# Side-chain replacements in an antibody Fv against a bacterial cysteine-rich CPCC domain-containing protein

The target, a cysteine-rich CPCC domain-containing protein (residues unprefixed): MKYTCPCCGYKTLDDEHLFDICDICFWEDDWGQFLDPRSTGANYVTLIEGQKNYIKFGACEYEMIPHVRKPTHDDVKDENWKPIDVYNAD

The starting Fv (heavy chain H:, light chain L:, each numbered sequentially): VH: EVQLVQSGAEVKKPGSSVKVSCKASGGNWRFYNFSWVRQAPGQGLEWMGVIKTAYGDTNYAQKFQGRVTITADESTSTAYMELSSLRSEDTAVYYCARQERRHDLLVSWGQGTLVTVSS VL: NFMLTQPHSVSESPGKTVTISCTRSSGNDKSLAIQWYQQRPGSAPTTVIYEGLIRLSGVPDRFSGSIDSSSNSASLTISGLKTEDEADYYCQSSDESTERVVFGGGTKLTVL

The two are predicted to dock like this:
């Protein structure tokens, strides 16, 4: 069974919120960052930032671009996953 | 589930070397950071070093600098720790652990490998 | 280059509450990113609390962490003690500048 990566929405993780690393975007699935998407933790960026970074350049962090892969037809995206809304005034 | 399975117990003579393996199964194992931690009988945990496989970097505890070598083989999902110039004080259980990138949490641990150094 | 100091042992009865301290000897670290591990006899350590406050997914809520920056310390509190909580407990942090990991000396918890 594969679990959804909170950063890119693909079902790539072998554990849920136990620090598995997504092949596609390199997000390390830190429970604390899932509970508080504006916090940093295992990743140097917040979950909100990581989601924006994935859309922009295909990885959660710029330095991870050489280590990730693009999704293929064999990858499954979670239909219920959506990126987190952001508030500019905060 | 993501698991770490280590090689079996070893008995070594003083002055020799030991190489312990740690095979990861499941997960994006080829990008994991692997730490090695040892525990002498009746004593506490002692960090030895880490390999950060995504960066190709190693970092060793000062006590073990010059005696320890940590490597990883991405093709076999296996990390290795080699400790040279063994002494009786090196008798311990040697653990591998998957180390989180930023705060160095040791998220999951192998079962441990007993290394006994005896004359 | 610092040390983490823990009490050598603590004991308490089932159903009661125990607190285990972890004091950092020195440093100017802006935060105490203290991890807590449980090690039952004959077993590998397992994670309980990380970053001082966060329970690992699946850890019972009777385990909690706290930080006291003024005393450069962290604590692990176990309420509703059960006999299966009898174990060694280790705190751990790392030196941000050297990225080297440091463990406390460990605390043996006895549940009488």
């Amino acid at each position: 069974m594969k679990y959804t990566c909170p950063c890119c929405g693909y079902k790539t993780l072998d554990d849920e919120h136990l620090f598995d690393i997504c092949d596609i975007c390199f997000w390390e699935d830190d429970w604390g960052q899932f509970l508080d998407p504006r916090s940093t933790g295992a990743n140097y960026v917040t979950l909100i930032e990581g989601q924006k970074n994935y859309i922009k350049f295909g990885a959660c962090e710029y330095e991870m671009i050489p280590h990730v892969r693009k999704p293929t037809h064999d990858d499954v995206k979670d239909e219920n996953w959506k990126p987190i809304d952001v508030y500019n005034a905060d | 589930e993501v698991q770490l399975v280590q090689s079996g117990a070893e008995v070594k003579k003083p002055g020799s070397s030991v190489k312990v393996s740690c095979k990861a199964s499941g997960g994006n194992w080829r990008f994991y950071n692997f730490s090695w931690v040892r525990q002498a009988p009746g004593q506490g945990l002692e960090w030895m070093g880490v390999i950060k496989t995504a960066y190709g970097d190693t970092n060793y505890a000062q006590k073990f600098q010059g005696r320890v070598t940590i490597t990883a083989d991405e093709s076999t999902s296996t990390a290795y720790m080699e400790l040279s110039s063994l002494r009786s004080e090196d008798t311990a259980v040697y653990y591998c652990a998957r180390q989180e990138r930023r705060h160095d949490l040791l998220v999951s641990w192998g079962q441990g490998t007993l290394v006994t150094v005896s004359s | 280059n610092f040390m983490l100091t823990q009490p050598h042992s603590v004991s308490e009865s089932p159903g009661k509450t125990v607190t285990i301290s972890c004091t950092r000897s020195s440093g100017n670290d802006k935060s105490l990113a203290i991890q807590w591990y449980q090690q039952r006899p004959g077993s590998a350590p397992t994670t309980v609390i990380y970053e001082g406050l966060i329970r690992l997914s699946g850890v019972p809520d009777r385990f909690s962490g706290s930080i006291d920056s003024s005393s450069n310390s962290a604590s692990l509190t176990i309420s509703g003690l059960k006999t299966e909580d009898e174990a060694d407990y280790y705190c751990q942090s790392s030196d941000e500048s050297t990225e080297r990991v440091v463990f406390g000396g460990g605390t043996k918890l006895t549940v009488l």

All structures and binding outcomes here were predicted by a model, and none was measured in an experiment.

## H:E100->W

Placing tryptophan at H:100, in CDR-H3, gave a poorer predicted binder than the starting design, which remained the current lead. The glutamate had rested against F19 and A42. The indole kept those neighbors and also reached E28, D30 and G41, so a wider footprint was no benefit. A bulky ring may have crowded this spot or screened the target's carboxylates from water.

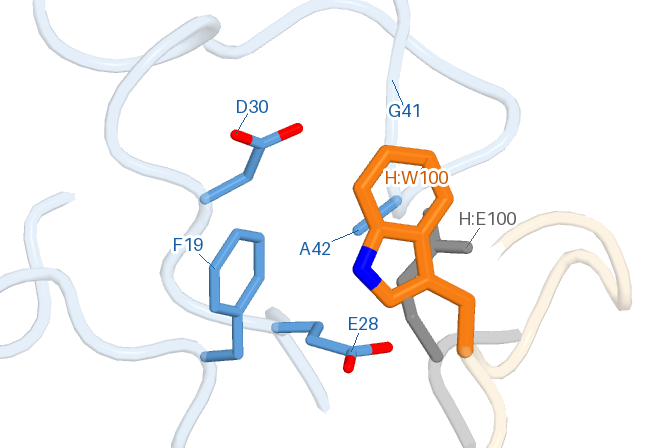
H:E100->W beside F19, E28, D30, G41 and A42, with the old side chain in gray, the new one in orange and target residues in blue. The close-ups each come from a single predicted structure, whose polar contacts are dashed; some don't hold up in repeat predictions, and the text doesn't count them.

## L:L56->Y

The CDR-L2 replacement L:L56->Y was favored by the calculation, and this variant became the current lead. Leucine had touched both L18 and F19, whereas tyrosine lay against F19 alone. An aromatic partner plausibly suited that phenyl ring better. Contacts also shifted in CDR-H1, where H:N28 traded a hydrogen bond with D23 for one with the T12 backbone, so the benefit may not have been entirely local.

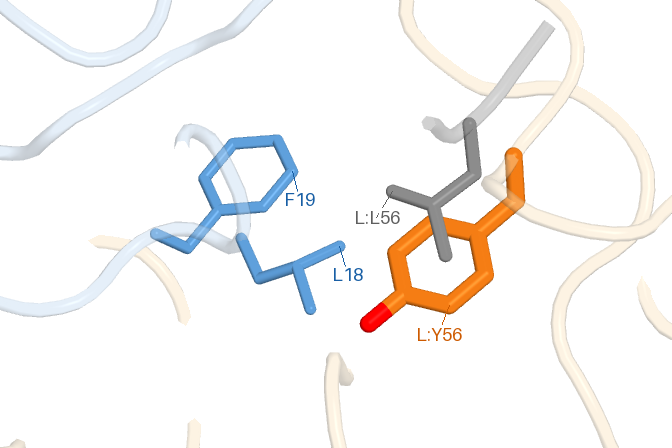
L:L56->Y with target residues L18 and F19.

## H:R98->Y

With tyrosine in place of H:R98, at the base of CDR-H3, the variant ranked worse than the current lead. Both side chains leaned on F19 and hydrogen bonded to its backbone. They differed at E28, where arginine's salt bridge became a neutral hydrogen bond. The positive charge therefore appeared to matter against this acidic surface.

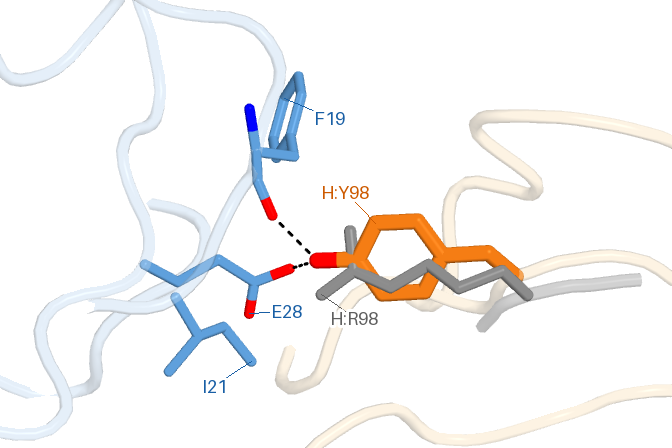
H:R98->Y among F19, I21 and E28.

## H:Y55->H

Changing H:Y55 in CDR-H2 to histidine was predicted to destabilize the complex severely. Tyrosine had covered the helical residues M64 and H67. Histidine stayed against the target's H67 and even hydrogen bonded to it, but no longer reached M64, and neighboring H:A54 came away from F26. The new bond apparently could not make up for the packing of the larger ring.

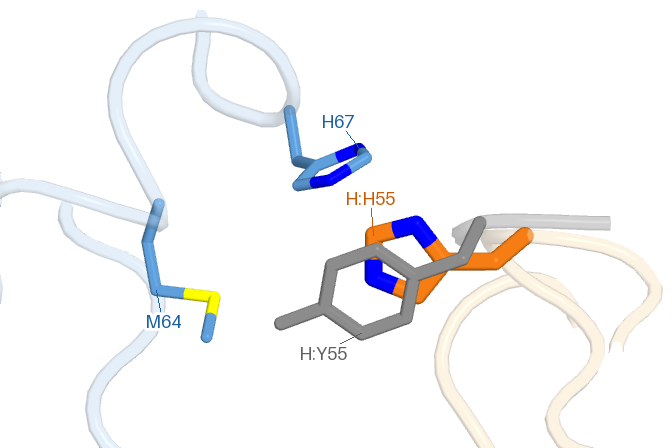
H:Y55->H next to the target's M64 and H67.

## H:R101->S

The calculation disfavored serine at H:101 in CDR-H3. Arginine had lain along F26, formed salt bridges with E28 and E61, and hydrogen bonded to N43, while its backbone also bonded to E28. Serine only grazed E28. It was presumably too short to span this patch, and it had no charge to offer either glutamate.

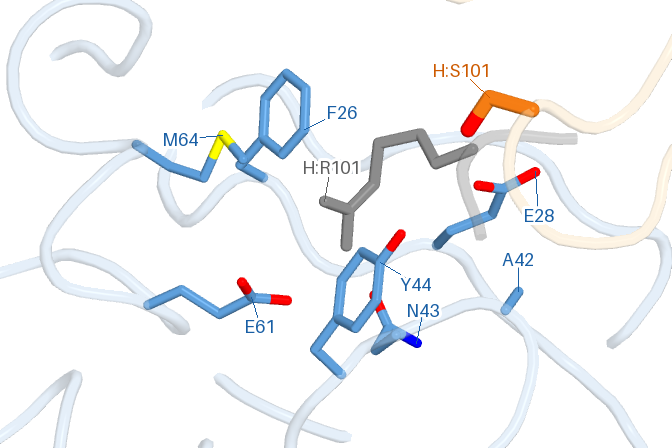
H:R101->S with nearby residues including F26, E28, N43 and E61.

## L:Y50->S

Serine at the framework position L:50 was predicted to be harmful. The tyrosine ring had sat against F19, with its hydroxyl hydrogen bonded to D30, while serine made no lasting contact with the target. Because the packing and the hydrogen bond disappeared together, this variant alone could not show which mattered more.

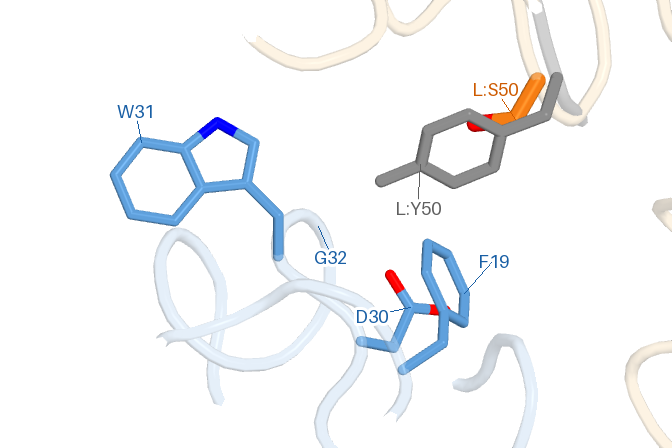
L:Y50->S facing F19, D30, W31 and G32.

## H:Y55->R

The variant carrying H:Y55->R was a poorer predicted binder than the current lead. Arginine formed a salt bridge with E63 but gave up tyrosine's contacts with M64 and H67, and H:A54 lost its hold on F26 and H67. As with histidine, a new polar interaction seemed a poor exchange for keeping CDR-H2 seated against the helix.

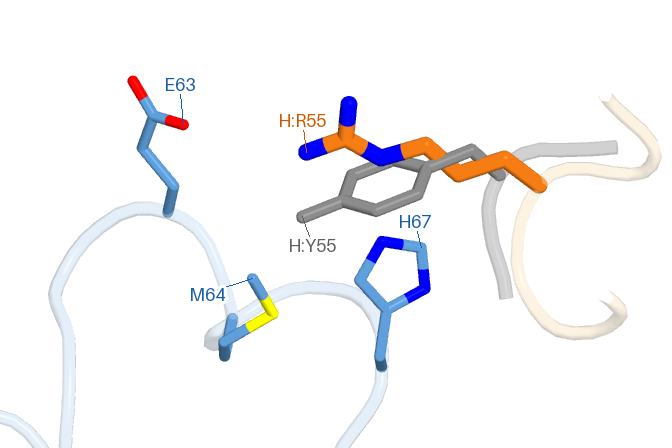
H:Y55->R alongside the target's E63, M64 and H67.

## H:Y32->I

Isoleucine at H:32, in CDR-H1, ranked far worse than tyrosine. The original residue had hydrogen bonded to D20 and pressed against I21, both in the strand that carries F19. Isoleucine kept no consistent contact. Hydrophobicity alone was evidently insufficient, probably because the short, branched side chain lacked both the reach and the hydroxyl.

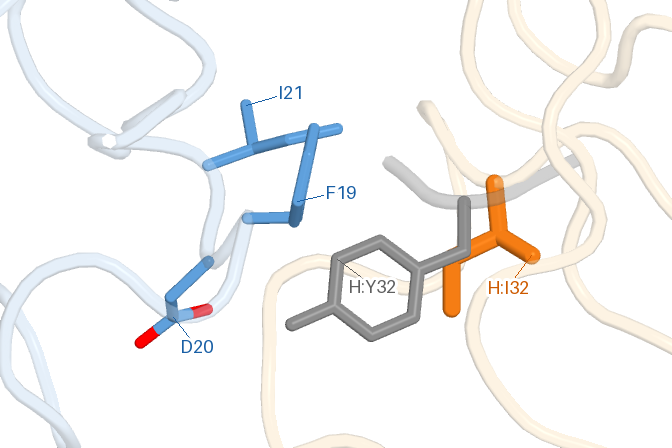
H:Y32->I by the strand residues F19, D20 and I21.

## H:F31->E

Replacing the adjacent H:F31 with glutamate was strongly disfavored by the calculation. Phenylalanine had nestled among I21, D23 and F26. Glutamate still touched I21 and F26 but lost D23. The likely problem was chemical: a carboxylate is costly to bury against nonpolar side chains, and the nearby D23 would tend to repel it.

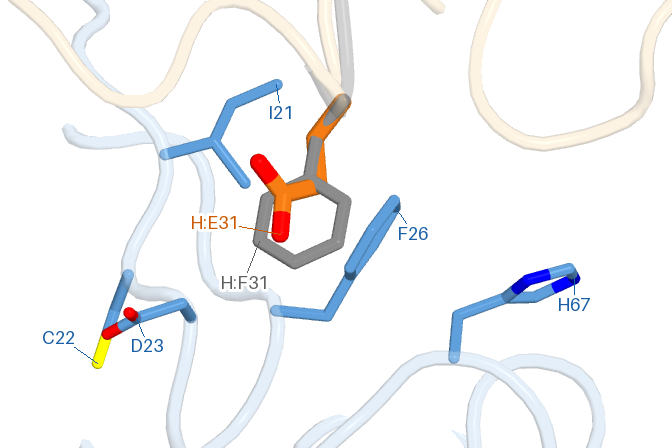
H:F31->E amid the target's I21, C22, D23, F26 and H67.

## H:R102->M

Methionine in place of H:R102, in CDR-H3, was predicted to destabilize the complex. It preserved arginine's packing along the loop residues G41, A42 and Y44. It lost the hydrogen bonds to T40 and the G41 backbone, as well as a main-chain bond with A42. This loop seemed to reward a long side chain that also ends in hydrogen bond donors.

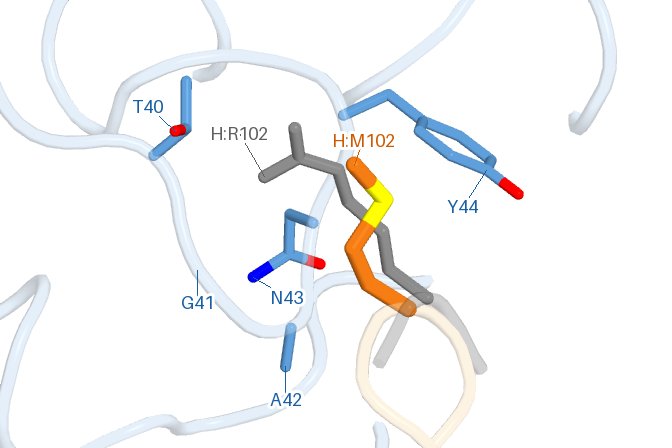
H:R102->M along the target loop from T40 to Y44.

## H:R101->M

One position earlier, H:R101->M produced a much poorer predicted binder. Methionine retained the contact with F26 but none of arginine's polar links to E28, N43 and E61. Together with the serine variant, this suggested that the charged end supplied much of arginine's value. The contacts did not explain why methionine fared even worse than serine.

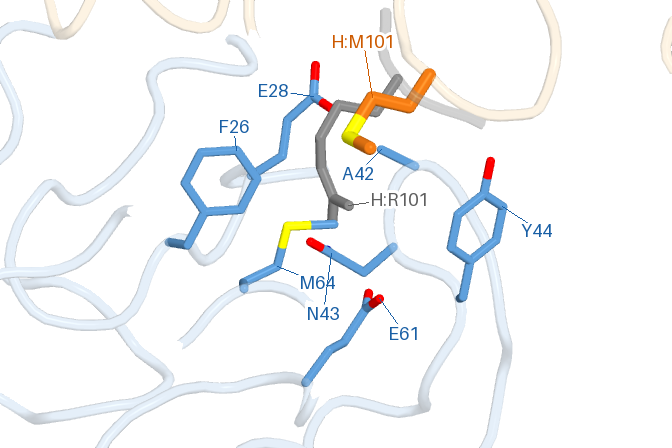
H:R101->M in the patch containing F26, E28, N43 and E61.

## H:Y32->N

Asparagine at H:32 was predicted to be very harmful. It lost tyrosine's hydrogen bond to D20 and only brushed I21, while H:A54 parted from H67. An amide can donate hydrogen bonds, but this one presumably sat too close to its own backbone to reach D20. A smaller polar residue thus served no better than a smaller nonpolar one.

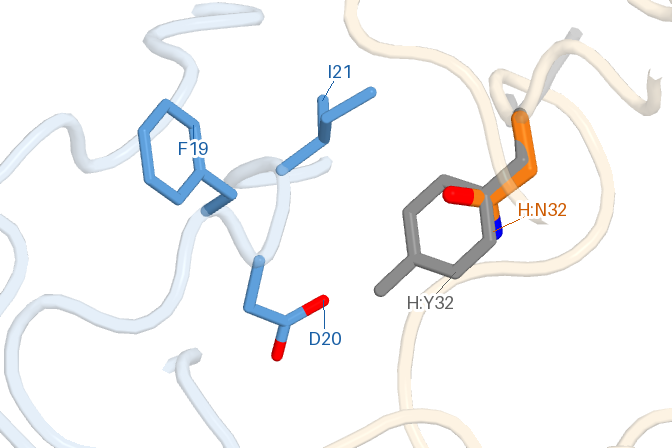
H:Y32->N opposite F19, D20 and I21.

## L:Y50->V

The L:Y50->V variant ranked far worse than the current lead. Valine made only marginal contact with F19 and could not hydrogen bond to D30. Nearby, L:I54 picked up W31, and L:Y56 and L:S57 picked up L18, without offsetting the loss. A small aliphatic group was apparently no substitute for the ring, although the contacts left unclear why it cost more than serine.

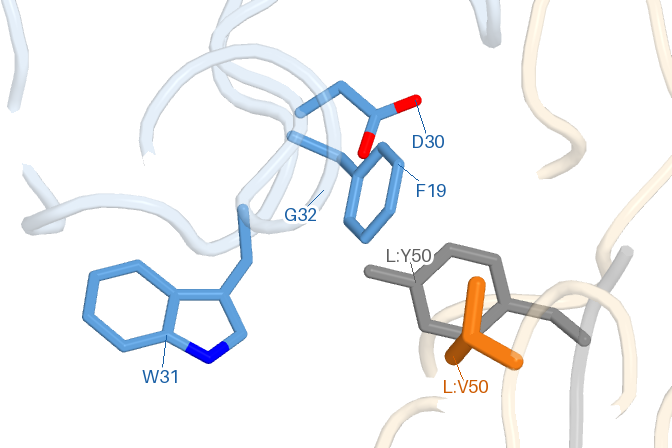
L:Y50->V shown with F19, D30, W31 and G32.

## H:N28->R

Arginine at H:28, in CDR-H1, was disfavored by the calculation. Asparagine had hydrogen bonded to the backbones of T12 and I21, and through its own backbone to D20. Arginine exchanged all this for a salt bridge with D23 and came close to the like-charged K2, while H:G27 lost its bond to D14. Even on an acidic target, added positive charge seemed worth less than a compact fit to the backbone.

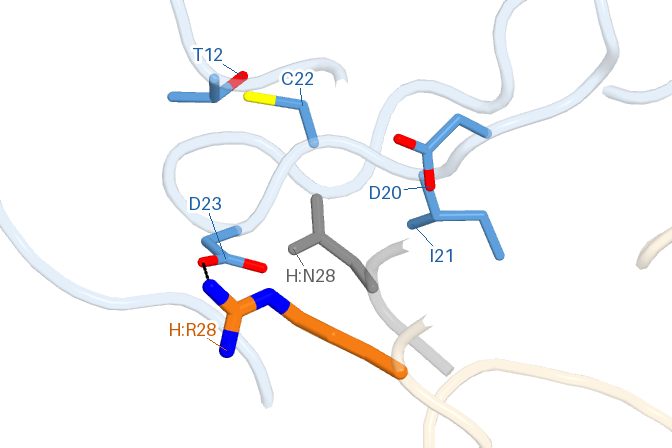
H:N28->R near T12, D20, I21 and D23.

## H:A54->V

The CDR-H2 replacement H:A54->V was predicted to stabilize the complex, and it joined L:L56->Y in the current lead. Valine touched F26 and H67, as alanine had, although the backbone hydrogen bond to H67 was lost. Its extra methyl groups probably filled the space by those rings more fully. H:E100 also ceased to sit close to the like-charged D30, which may have contributed.

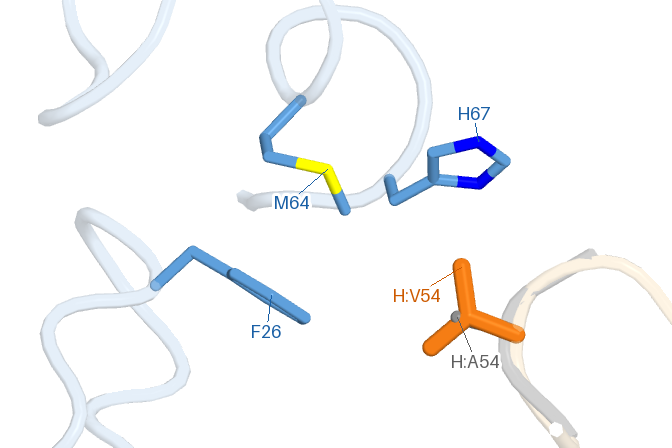
H:A54->V with the target's F26, M64 and H67.

## H:Y32->R

Built on this updated lead, H:Y32->R was a far poorer predicted binder. Tyrosine had lain against D20 and I21 and hydrogen bonded to D20. Arginine formed no salt bridge with that aspartate and merely skimmed I21, and H:V54 lost touch with F26. Since length and complementary charge did not help, the site probably depended on a rigid ring holding a donor in place.

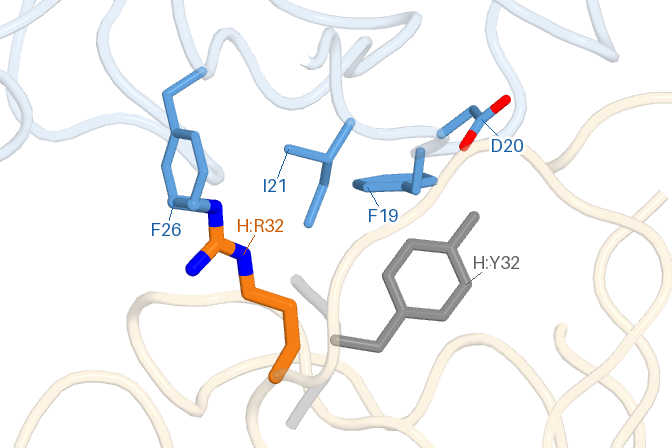
H:Y32->R in the vicinity of F19, D20, I21 and F26.

## H:E100->A

Trimming H:E100 to alanine was predicted to be helpful, and the replacement was carried into the current lead. Glutamate had contacted F19 and A42 while sitting close to the negative charge of E28. Alanine kept the F19 contact without that repulsion. Next door, H:R101 lost its salt bridge with E28 but regained a backbone hydrogen bond to it and settled against E28 and Y44. Given the tryptophan result, the position appeared to suit a residue both uncharged and small.

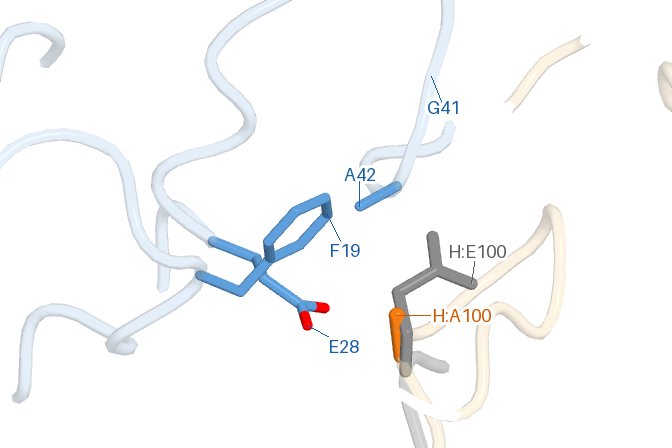
H:E100->A beside F19, E28, G41 and A42.

## L:Y50->F

Phenylalanine at L:50 was predicted to be harmless, ranking about level with the current lead, which kept its tyrosine. Removing the hydroxyl eliminated the hydrogen bonds to D30 and the G32 backbone, but the ring stayed on F19 and also met W31. Set beside serine and valine, this pointed to the aromatic ring as the important feature.

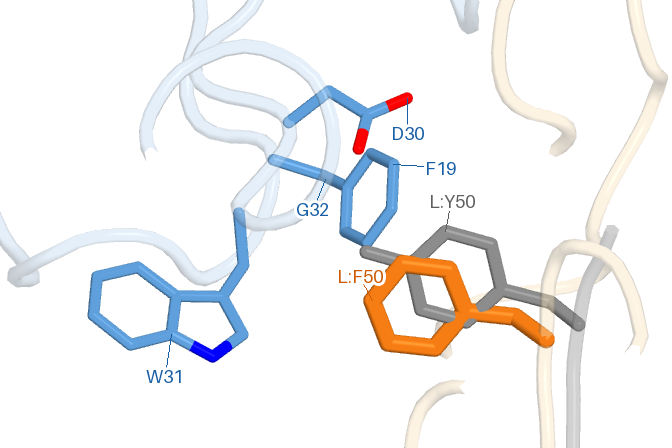
L:Y50->F next to F19, D30, W31 and G32.

## The final design

The best design overall combined L:L56->Y/H:A54->V/H:E100->A. It ranked far better than the starting Fv, and its interface was predicted with confidence.

Its sequence: VH: EVQLVQSGAEVKKPGSSVKVSCKASGGNWRFYNFSWVRQAPGQGLEWMGVIKTVYGDTNYAQKFQGRVTITADESTSTAYMELSSLRSEDTAVYYCARQARRHDLLVSWGQGTLVTVSS VL: NFMLTQPHSVSESPGKTVTISCTRSSGNDKSLAIQWYQQRPGSAPTTVIYEGLIRYSGVPDRFSGSIDSSSNSASLTISGLKTEDEADYYCQSSDESTERVVFGGGTKLTVL

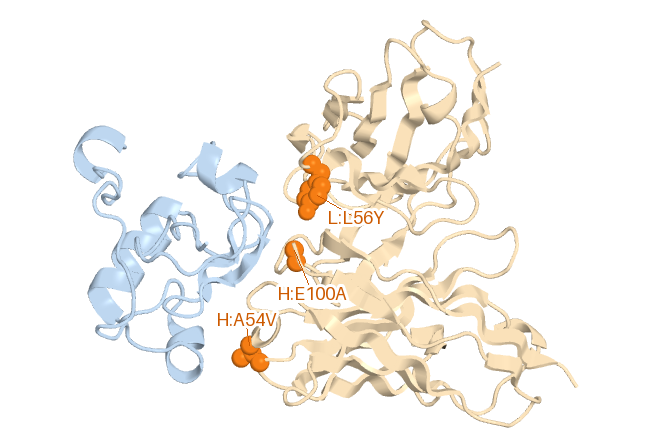
The whole final complex, with the target in pale blue, the binder in pale orange and the side chains that differ from the start as orange spheres.

## What this target wanted from a binder

The predictions favored a binder that surrounded F19. The heavy chain approached it with H:R98, H:A100, H:H103, H:L105 and H:V107, though the last three were never varied. The light chain did best with aromatic rings: tyrosine or phenylalanine at L:50, and tyrosine over leucine at L:56.

Around D20, I21 and F26, the calculation preferred asparagine at H:28 for backbone hydrogen bonds, phenylalanine at H:31 for nonpolar packing, and tyrosine at H:32, where every alternative tried ranked far worse. Toward the helix bearing H67, it favored valine at H:54 and tyrosine at H:55. In CDR-H3 it favored arginine at H:98, H:101 and H:102, addressing E28, E61 and the loop from T40 to Y44, with a small neutral residue at H:100.

The predictions argued against acidic side chains at H:31 and H:100, a bulky ring at H:100, neutral replacements for those arginines, and loss of the six-membered rings at H:31, H:32, H:55 or L:50. They also disfavored gaining a salt bridge at the expense of existing packing or backbone hydrogen bonds, as arginine did at H:28 and H:55.